# A nanobody against a GIY-YIG domain-containing protein

The target is a bacterial GIY-YIG domain-containing protein: MPPKNGSKSWCVYVVRCANGSFYTGITNKLKARIAAHNSGKGCKYTASFGPVKLVWHKKSENRSSASKLEAEIKKMTRDEKKAFIKSWKLRSF

The starting nanobody, numbered sequentially along its chain, is: QLQLVESGGGLVQAGGSMRLSCAASRNIVLAVMGWHRQAPGKQRELVAKIFDDETTYADSVKGRFTISRDNTKNTVYLQMNSLKVEDTAVYYCAAYDPVLSRTYWGQGTQVTVSS

Predicted starting complex, target first:
């Protein structure tokens, strides 16, 4: 039987590029995906502005949930992403 | 500006169940949503919080209470099962906006558990 999309193998991640910009994505193989970005095989954007550093990630229930969270994160400006990442690490709530 | 309106409170017998709802006035996908409670003469305490699908519970409610969310309705729920007299409190919905570093609070809803 094929595995269900309900496994927590999916995650949303944010990397910081060498030019200070952020790239947001989803993946079910985080380590491999970051390595692909740093080898120039991840996407055109990160190939142009690499190397990248993983600065935030979160496991998601499935691909659909990861995509929805990714979409909301992508709406943020660079400064908003920076504040979001900082607050997440503090988890002051 | 984020407004939170709780509903679903009331009187229930010990061992019973109750579900609280919290309707938010805007999108809550990136917020940390939570329920706090304040019993008479006590300090307000965290009951449960949720971000996306990640949940945290106070030890006193683990296994009995479940927090959940419906982002299409901008609503957070607290399902309370196996209620005890000690769960009697005003329950407050809270939302933490990590971009603004601000916490928003509802007005509270009373839950009374009778023996």
């Amino acid at each position: 039987m094929p595995p269900k999309n309900g496994s927590k193998s999916w995650c949303v991640y944010v990397v910081r590029c060498a030019n200070g910009s952020f790239y947001t994505g989803i993946t079910n193989k985080l380590k491999a995906r970051i390595a692909a970005h740093n080898s120039g095989k991840g996407c055109k954007y990160t190939a142009s502005f690499g190397p990248v550093k993983l600065v935030w990630h979160k496991k998601s229930e499935n691909r659909s949930s990861a995509s929805k969270l990714e979409a909301e994160i992508k709406k943020m400006t660079r400064d908003e992403k920076k504040a979001f990442i900082k607050s997440w690490k503090l988890r002051s709530f | 500006q984020l407004q939170l309106v709780e509903s679903g409170g009331g009187l229930v017998q010990a061992g019973g169940s109750m579900r609280l709802s919290c309707a938010a006035s805007r999108n809550i996908v990136l917020a940390v949503m939570g329920w706090h409670r304040q019993a008479p003469g006590k300090q307000r305490e965290l009951v449960a919080k949720i971000f996306d699908d990640e949940t945290t519970y106070a030890d006193s409610v683990k296994g009995r209470f479940t927090i959940s969310r419906d982002n299409t309705k901008n609503t957070v729920y607290l399902q309370m099962n196996s209620l005890k007299v000690e769960d009697t409190a005003v329950y407050y919905c809270a939302a933490y906006d990590p971009v603004l570093s601000r916490t928003y609070w509802g007005q509270g809803t009373q839950v009374t558990v009778s023996s």

All structures and binding effects described here, however plausible, are computed predictions rather than measurements.

## CDR2 and the target's C-terminal tail

Round 1 tests F51R+D53E+Y96L. Binder Phe51 rests on target Lys58, Phe84 and Trp88; binder Asp53 pairs with target Lys8, Lys58 and the Glu61 backbone; binder Tyr96 meets target Ser87 and Phe93. According to the model, binding is about unchanged, so the starting design remains the parent sequence. The pose shifts: the new arginine and leucine reach target Arg91, while the glutamate finds no steady partner. Gains and losses may cancel.

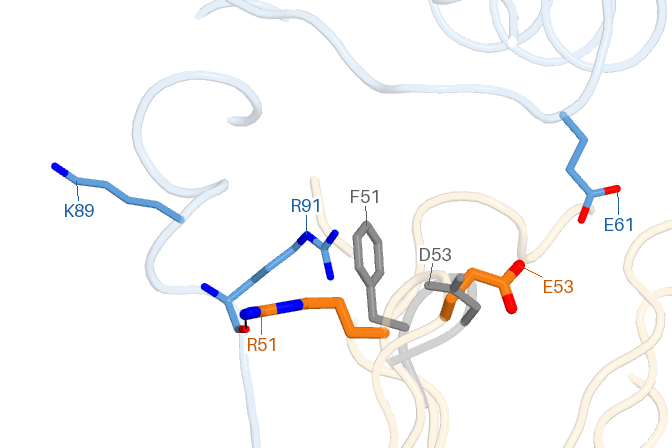
F51R+D53E near target Glu61 and Arg91, with the old binder laid onto the new pose (old side chains gray, new orange, target blue). Dashes in these pictures mark polar contacts in a single prediction; the text follows the consensus of the predictions, so the two can differ.

Round 2 makes V32L+Y96L+S101R. Binder Val32 and Tyr96 touch target Phe93, and the tyrosine hydrogen-bonds to target Ser87, which binder Ser101 only grazes. The variant is predicted to bind more tightly and becomes the parent sequence. Binder Leu32 spans target Arg91 through Phe93, binder Leu96 and Leu46 meet that phenylalanine, and the arginine rests on target Ser87. Fuller packing around the tail may explain the gain.

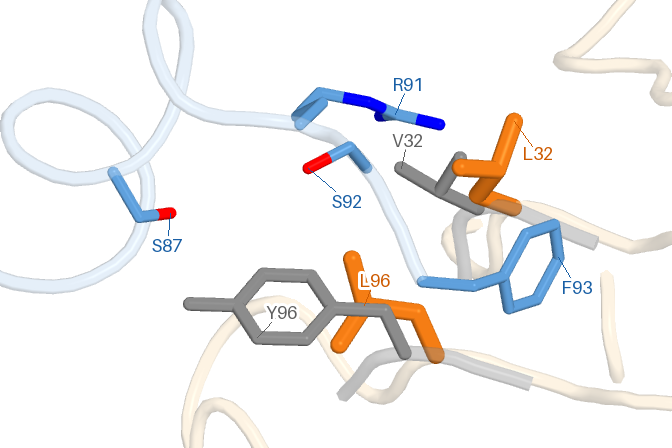
V32L+Y96L beside target Ser87, Arg91, Ser92 and Phe93.

## Around target Lys58, Glu72 and Phe84

Round 3 tries F51Y+P98F. Binder Phe51 lies against target Lys58 and Trp88, and binder Pro98 against target Phe84, with a backbone hydrogen bond to target Ser87. Should the pair be adopted, a weaker hold is expected, so it is set aside. No reliable pose emerges to show which larger side chain is responsible.

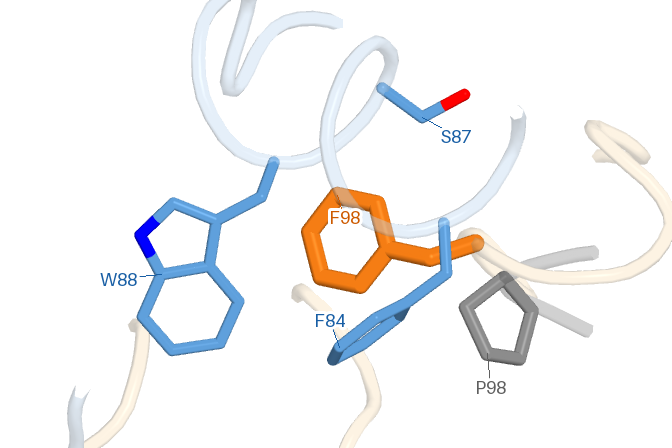
P98F with target Phe84, Ser87 and Trp88.

Round 4, N27Y+D52Q, replaces binder Asn27, hydrogen-bonded to target Glu72, and binder Asp52, salt-bridged to target Lys58. Computed affinity declines, and the parent sequence stands. The pose is uncertain, but losing the charge pair is a plausible cost.

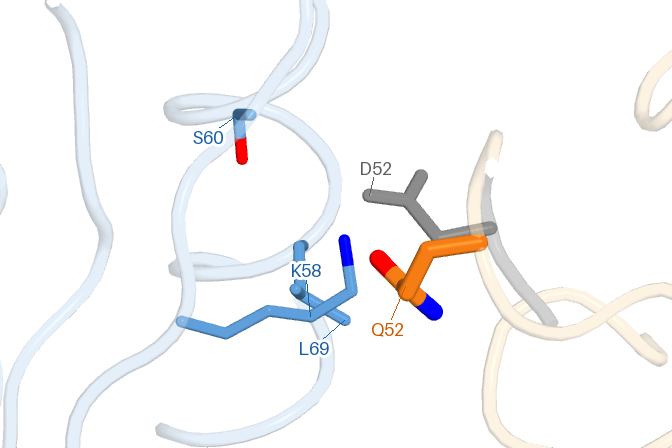
D52Q laid onto the earlier pose, near target Lys58, Ser60 and Leu69.

Round 5, N27H+E54D, alters the same asparagine along with binder Glu54, another salt-bridge partner of target Lys58. This variant is kept, as it is predicted to bind better. Both polar interactions survive, and binder Leu30 and Asp52 gain target Ile73 and Leu69 respectively. The mutated residues have the same partners as before, so their contacts do not explain the gain.

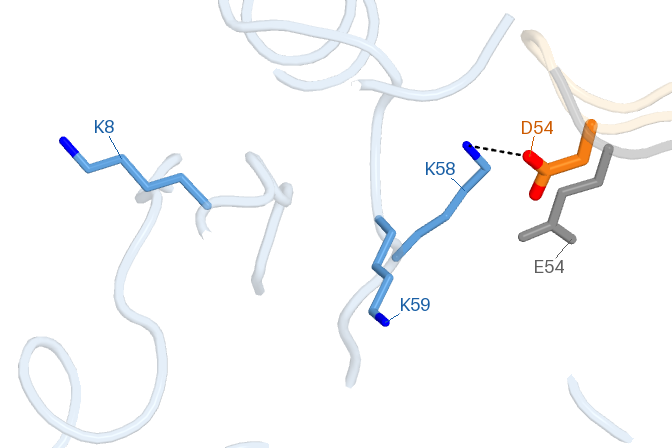
E54D with target Lys8, Lys58 and Lys59.

Round 6 introduces V29S+L30K+V99W. Binder Val29 touches target Lys75 and Met76, binder Leu30 sits among target Glu72, Ile73, Met76 and Phe84, and binder Val99 meets target Glu80. According to the model, binding falls sharply, and the variant is discarded. It has no dependable pose. Lysine in a largely nonpolar site is one suspect, though either other mutation could contribute.

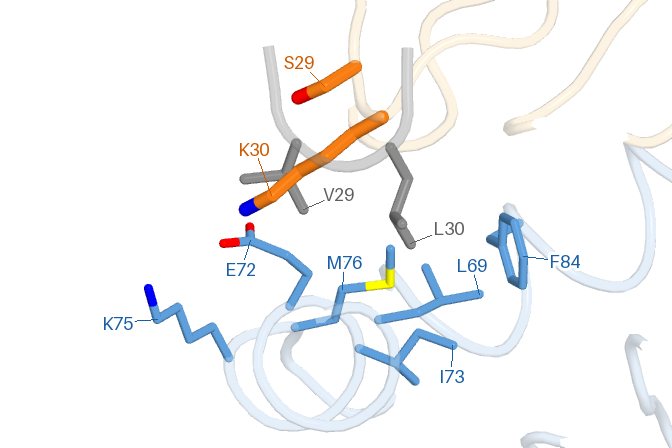
V29S+L30K among target Glu72, Ile73, Lys75, Met76 and Phe84.

## The contacts of CDR1 and CDR3

Round 7 tests A95M+L96Y. Binder Ala95 scarcely reaches target Phe93, while binder Leu96 packs against target Arg91 and Phe93. The prediction is a looser complex, so the parent sequence stays. The methionine adds almost no contact, and the tyrosine trades target Phe93 for Ser87. Binder Leu46 also loses the ring, suggesting that poorer cover of target Phe93 is costly.

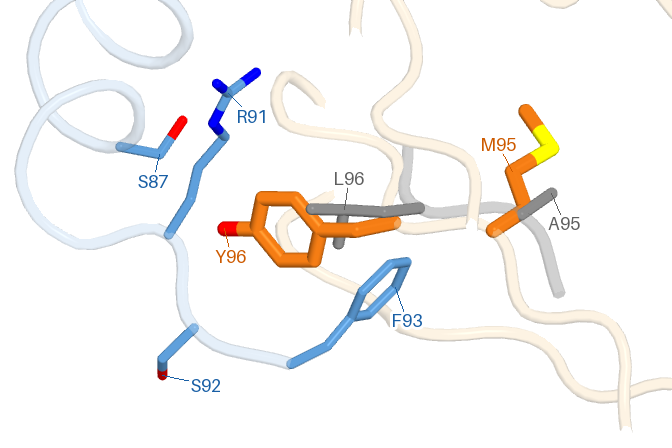
A95M+L96Y near target Ser87, Arg91 and Phe93.

Round 8 makes V29E alone, where the binder's valine touches target Lys75 and Met76. Were it adopted, the target would be expected to be held far more weakly, and it is rejected. The model settles on no clear pose. A carboxylate here may be costly to strip of water and be repelled by nearby target Glu72.

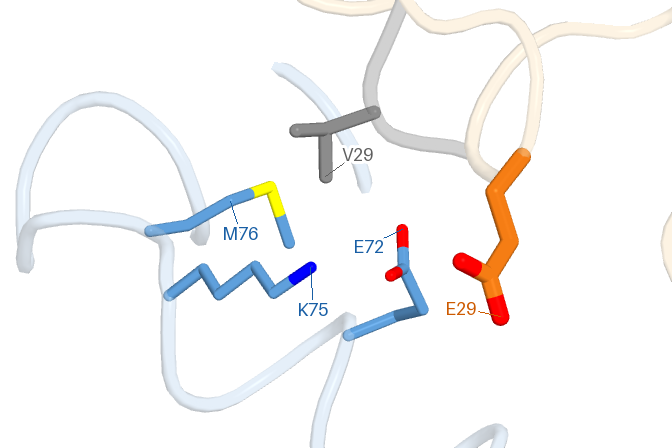
V29E laid onto the earlier pose, beside target Glu72, Lys75 and Met76.

Round 9, L32V+D54E, restores two starting residues where binder Leu32 touches target Phe93 and binder Asp54 pairs with target Lys58. In silico, affinity drops far below that of the parent sequence, which is retained. With no trustworthy pose, the loss cannot be divided between the smaller hydrophobic group and the longer acid.

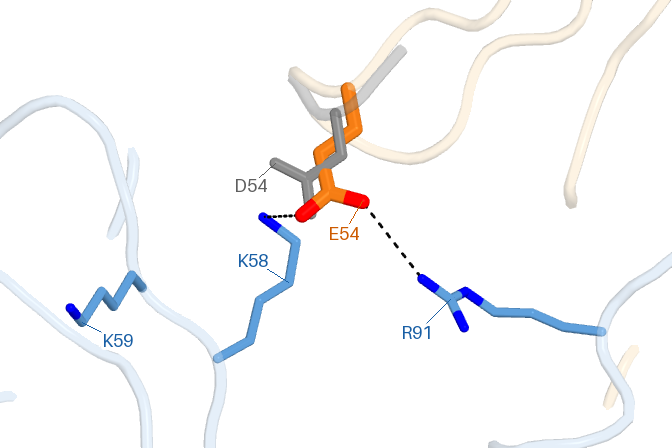
D54E with target Lys58, Lys59 and Arg91.

Round 10 tests P98Y. Binder Pro98 touches target Phe84 and hydrogen-bonds through its backbone to target Ser87. The mutation is carried forward, with better predicted binding. Binder Tyr98 preserves both interactions and adds packing against target Ser87, Trp88 and Arg91. Its broad ring probably covers surface that proline cannot reach.

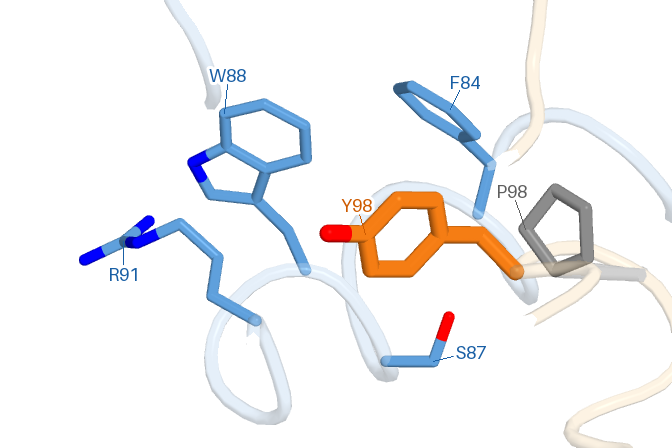
P98Y against target Phe84, Ser87, Trp88 and Arg91.

## CDR2 along the target's strand

Round 11, D54W, replaces a binder aspartate salt-bridged to target Lys58. The model leaves binding essentially unaffected, and the aspartate stays. The tryptophan lies against target Lys58, Lys59 and Trp88 and hydrogen-bonds to the Lys59 backbone, which may just repay the lost charge pair.

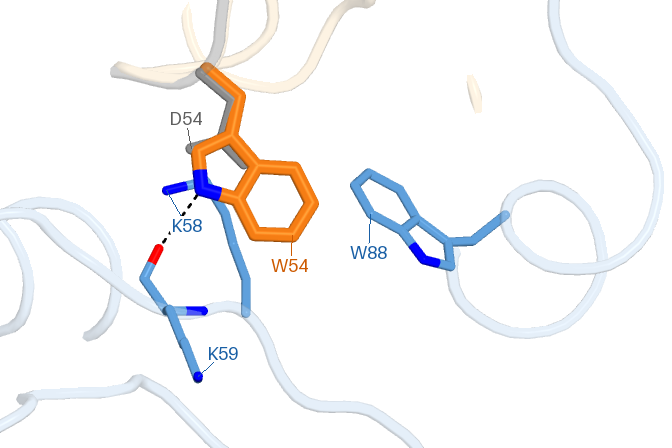
D54W with target Lys58, Lys59 and Trp88.

Round 12 combines K49L+D52R. Binder Lys49 touches target Phe93 and bonds to the target's Arg91 backbone; binder Asp52 contacts target Leu69 and pairs with target Lys58. The variant is predicted to be much looser than the parent sequence and is dropped. No convincing pose is found. Arginine beside the target's lysine would turn attraction into repulsion, though K49L may also matter.

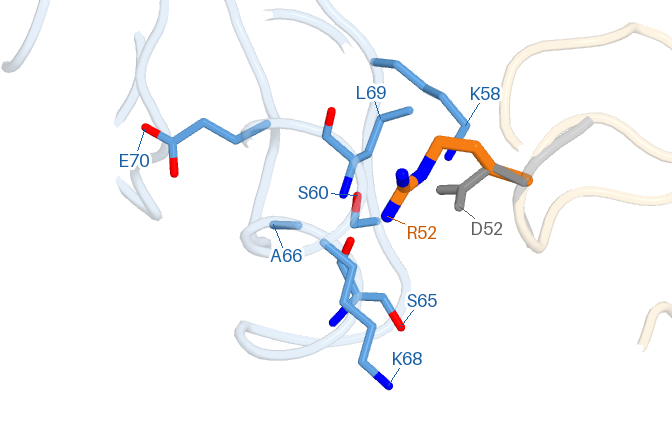
D52R laid onto the earlier pose, near target Lys58, Ser65 and Leu69.

Round 13, F51V, removes the binder ring lying against target Lys58, Phe84 and Trp88. With this mutation, the expected hold is weaker, so phenylalanine stays. Valine retains only target Trp88 and seems too short to span the site.

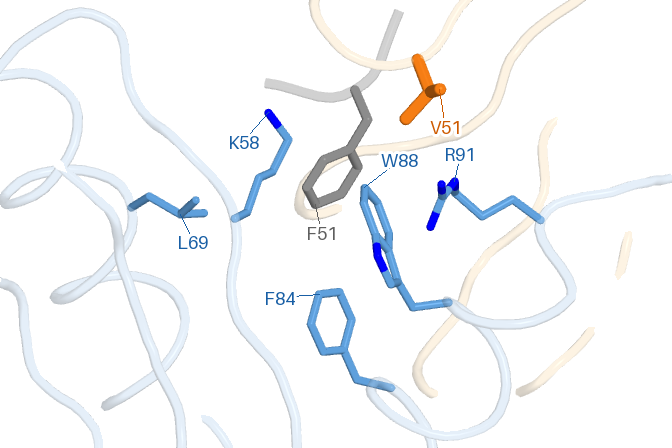
F51V with target Lys58, Phe84 and Trp88.

Round 14, F51Y, adds a hydroxyl to the same ring, among the same target neighbors. Computed affinity declines steeply, and the parent sequence is unchanged. The pose is unresolved, but the site may offer neither room nor a partner for a hydroxyl. This mutation could also account for the loss in round 3.

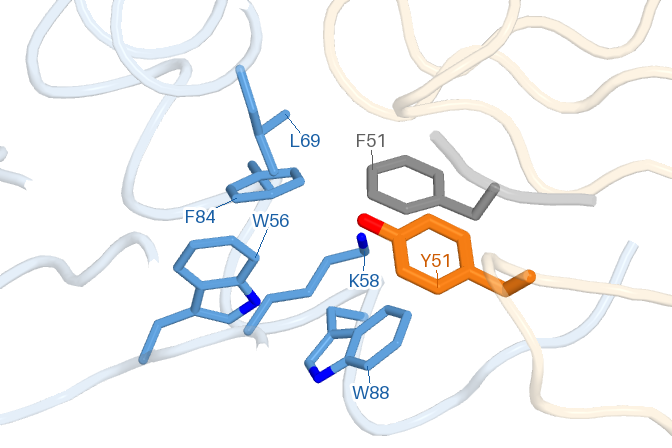
F51Y among target Trp56, Lys58, Leu69, Phe84 and Trp88.

## The flanks near target Ser65 and Leu90

Round 15 makes D53E+R101F. Binder Asp53 pairs with target Lys58 and bonds to the backbone of target Glu61; binder Arg101 rests on target Ser87, near the like charge of target Lys86. The pair is adopted, with stronger predicted binding. Binder Glu53 gives up the salt bridge and remains near target Glu61's charge, but keeps the backbone bond, touches target Ser60 and hydrogen-bonds to target Ser65. Binder Phe101 covers target Ser87, Leu90 and Arg91. Longer reach, added packing and relief of repulsion may all contribute.

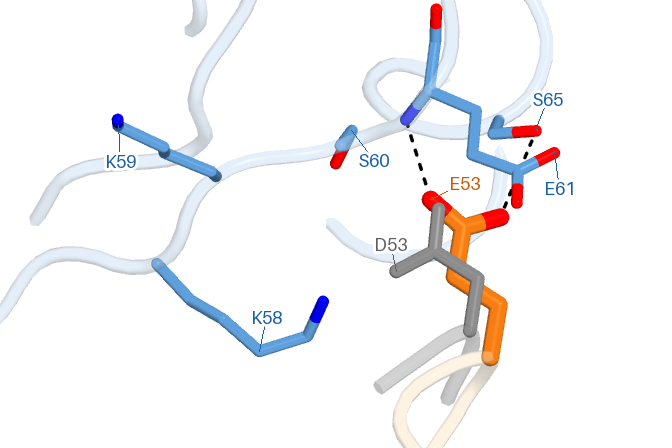
D53E with target Lys58, Ser60, Glu61 and Ser65.

Round 16 tries V29A+D54E+F101M. The binder's valine touches target Glu72, its aspartate pairs with target Lys58, and its phenylalanine covers target Ser87, Leu90 and Arg91. According to the model, binding decreases greatly, and none is kept. The alanine holds its contact, the methionine loses target Arg91, and the glutamate switches its salt bridge to that arginine. Binder Glu53 loses contacts with target Ser60 and Glu61, hinting that CDR2 is displaced.

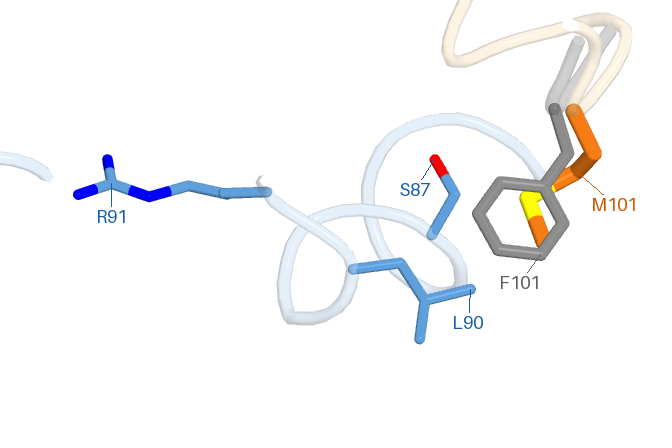
F101M beside target Ser87, Leu90 and Arg91.

Round 17 tests D52Y, where the binder's aspartate touches target Lys58 and Leu69 and forms a salt bridge with the lysine. Predicted binding is looser, so the parent sequence stands. Tyrosine keeps the packing and bonds to the target backbone at Ser65 and Leu69, apparently too little to replace the charge pair.

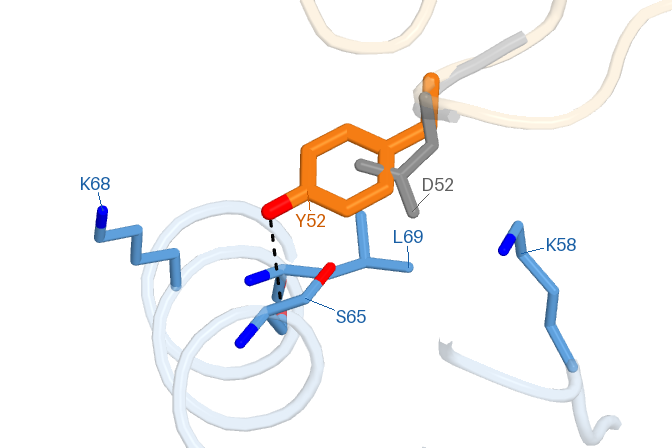
D52Y with target Lys58, Ser65, Lys68 and Leu69.

## The whole interface

The best design is that of round 15, carrying N27H+V32L+D53E+E54D+Y96L+P98Y+S101F. It has a confidently modelled interface and is predicted to bind far better than the start.

Its sequence is: QLQLVESGGGLVQAGGSMRLSCAASRHIVLALMGWHRQAPGKQRELVAKIFDEDTTYADSVKGRFTISRDNTKNTVYLQMNSLKVEDTAVYYCAALDYVLFRTYWGQGTQVTVSS

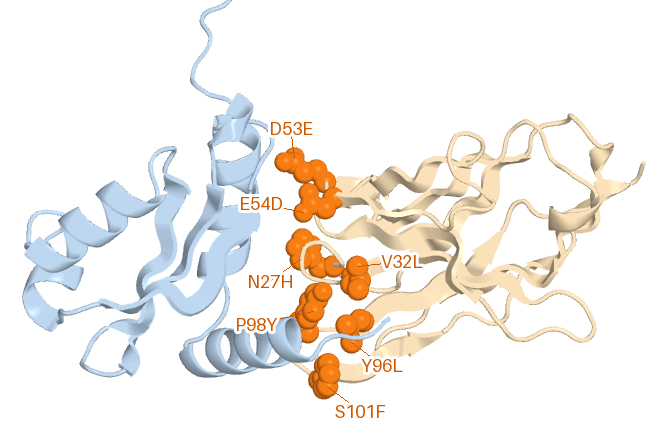
The final complex, with the target pale blue, the binder pale orange and side chains that differ from the start as orange spheres.

The predictions favor aromatic cover of the target surface from Phe84 to Arg91, supplied by binder Phe51, Tyr98 and Phe101, together with binder Leu32, Leu96 and framework residues around target Phe93. They also favor an acidic CDR2, with binder Asp52 and Asp54 facing target Lys58 and binder Glu53 reaching target Ser65, although position 54 tolerates tryptophan. Beside target Glu72 and Met76, they favor a hydrogen-bonding residue at binder position 27 and aliphatic ones at 29 and 30. Of the adopted mutations, only P98Y is tested alone.

The clearest things to avoid in the binder are glutamate at 29, valine or tyrosine at 51, and loss of the acid at 52. Lysine at 30 and glutamate at 54 are suspect on the evidence of combinations only. Extra contacts bought at the price of a salt bridge do not necessarily improve predicted binding.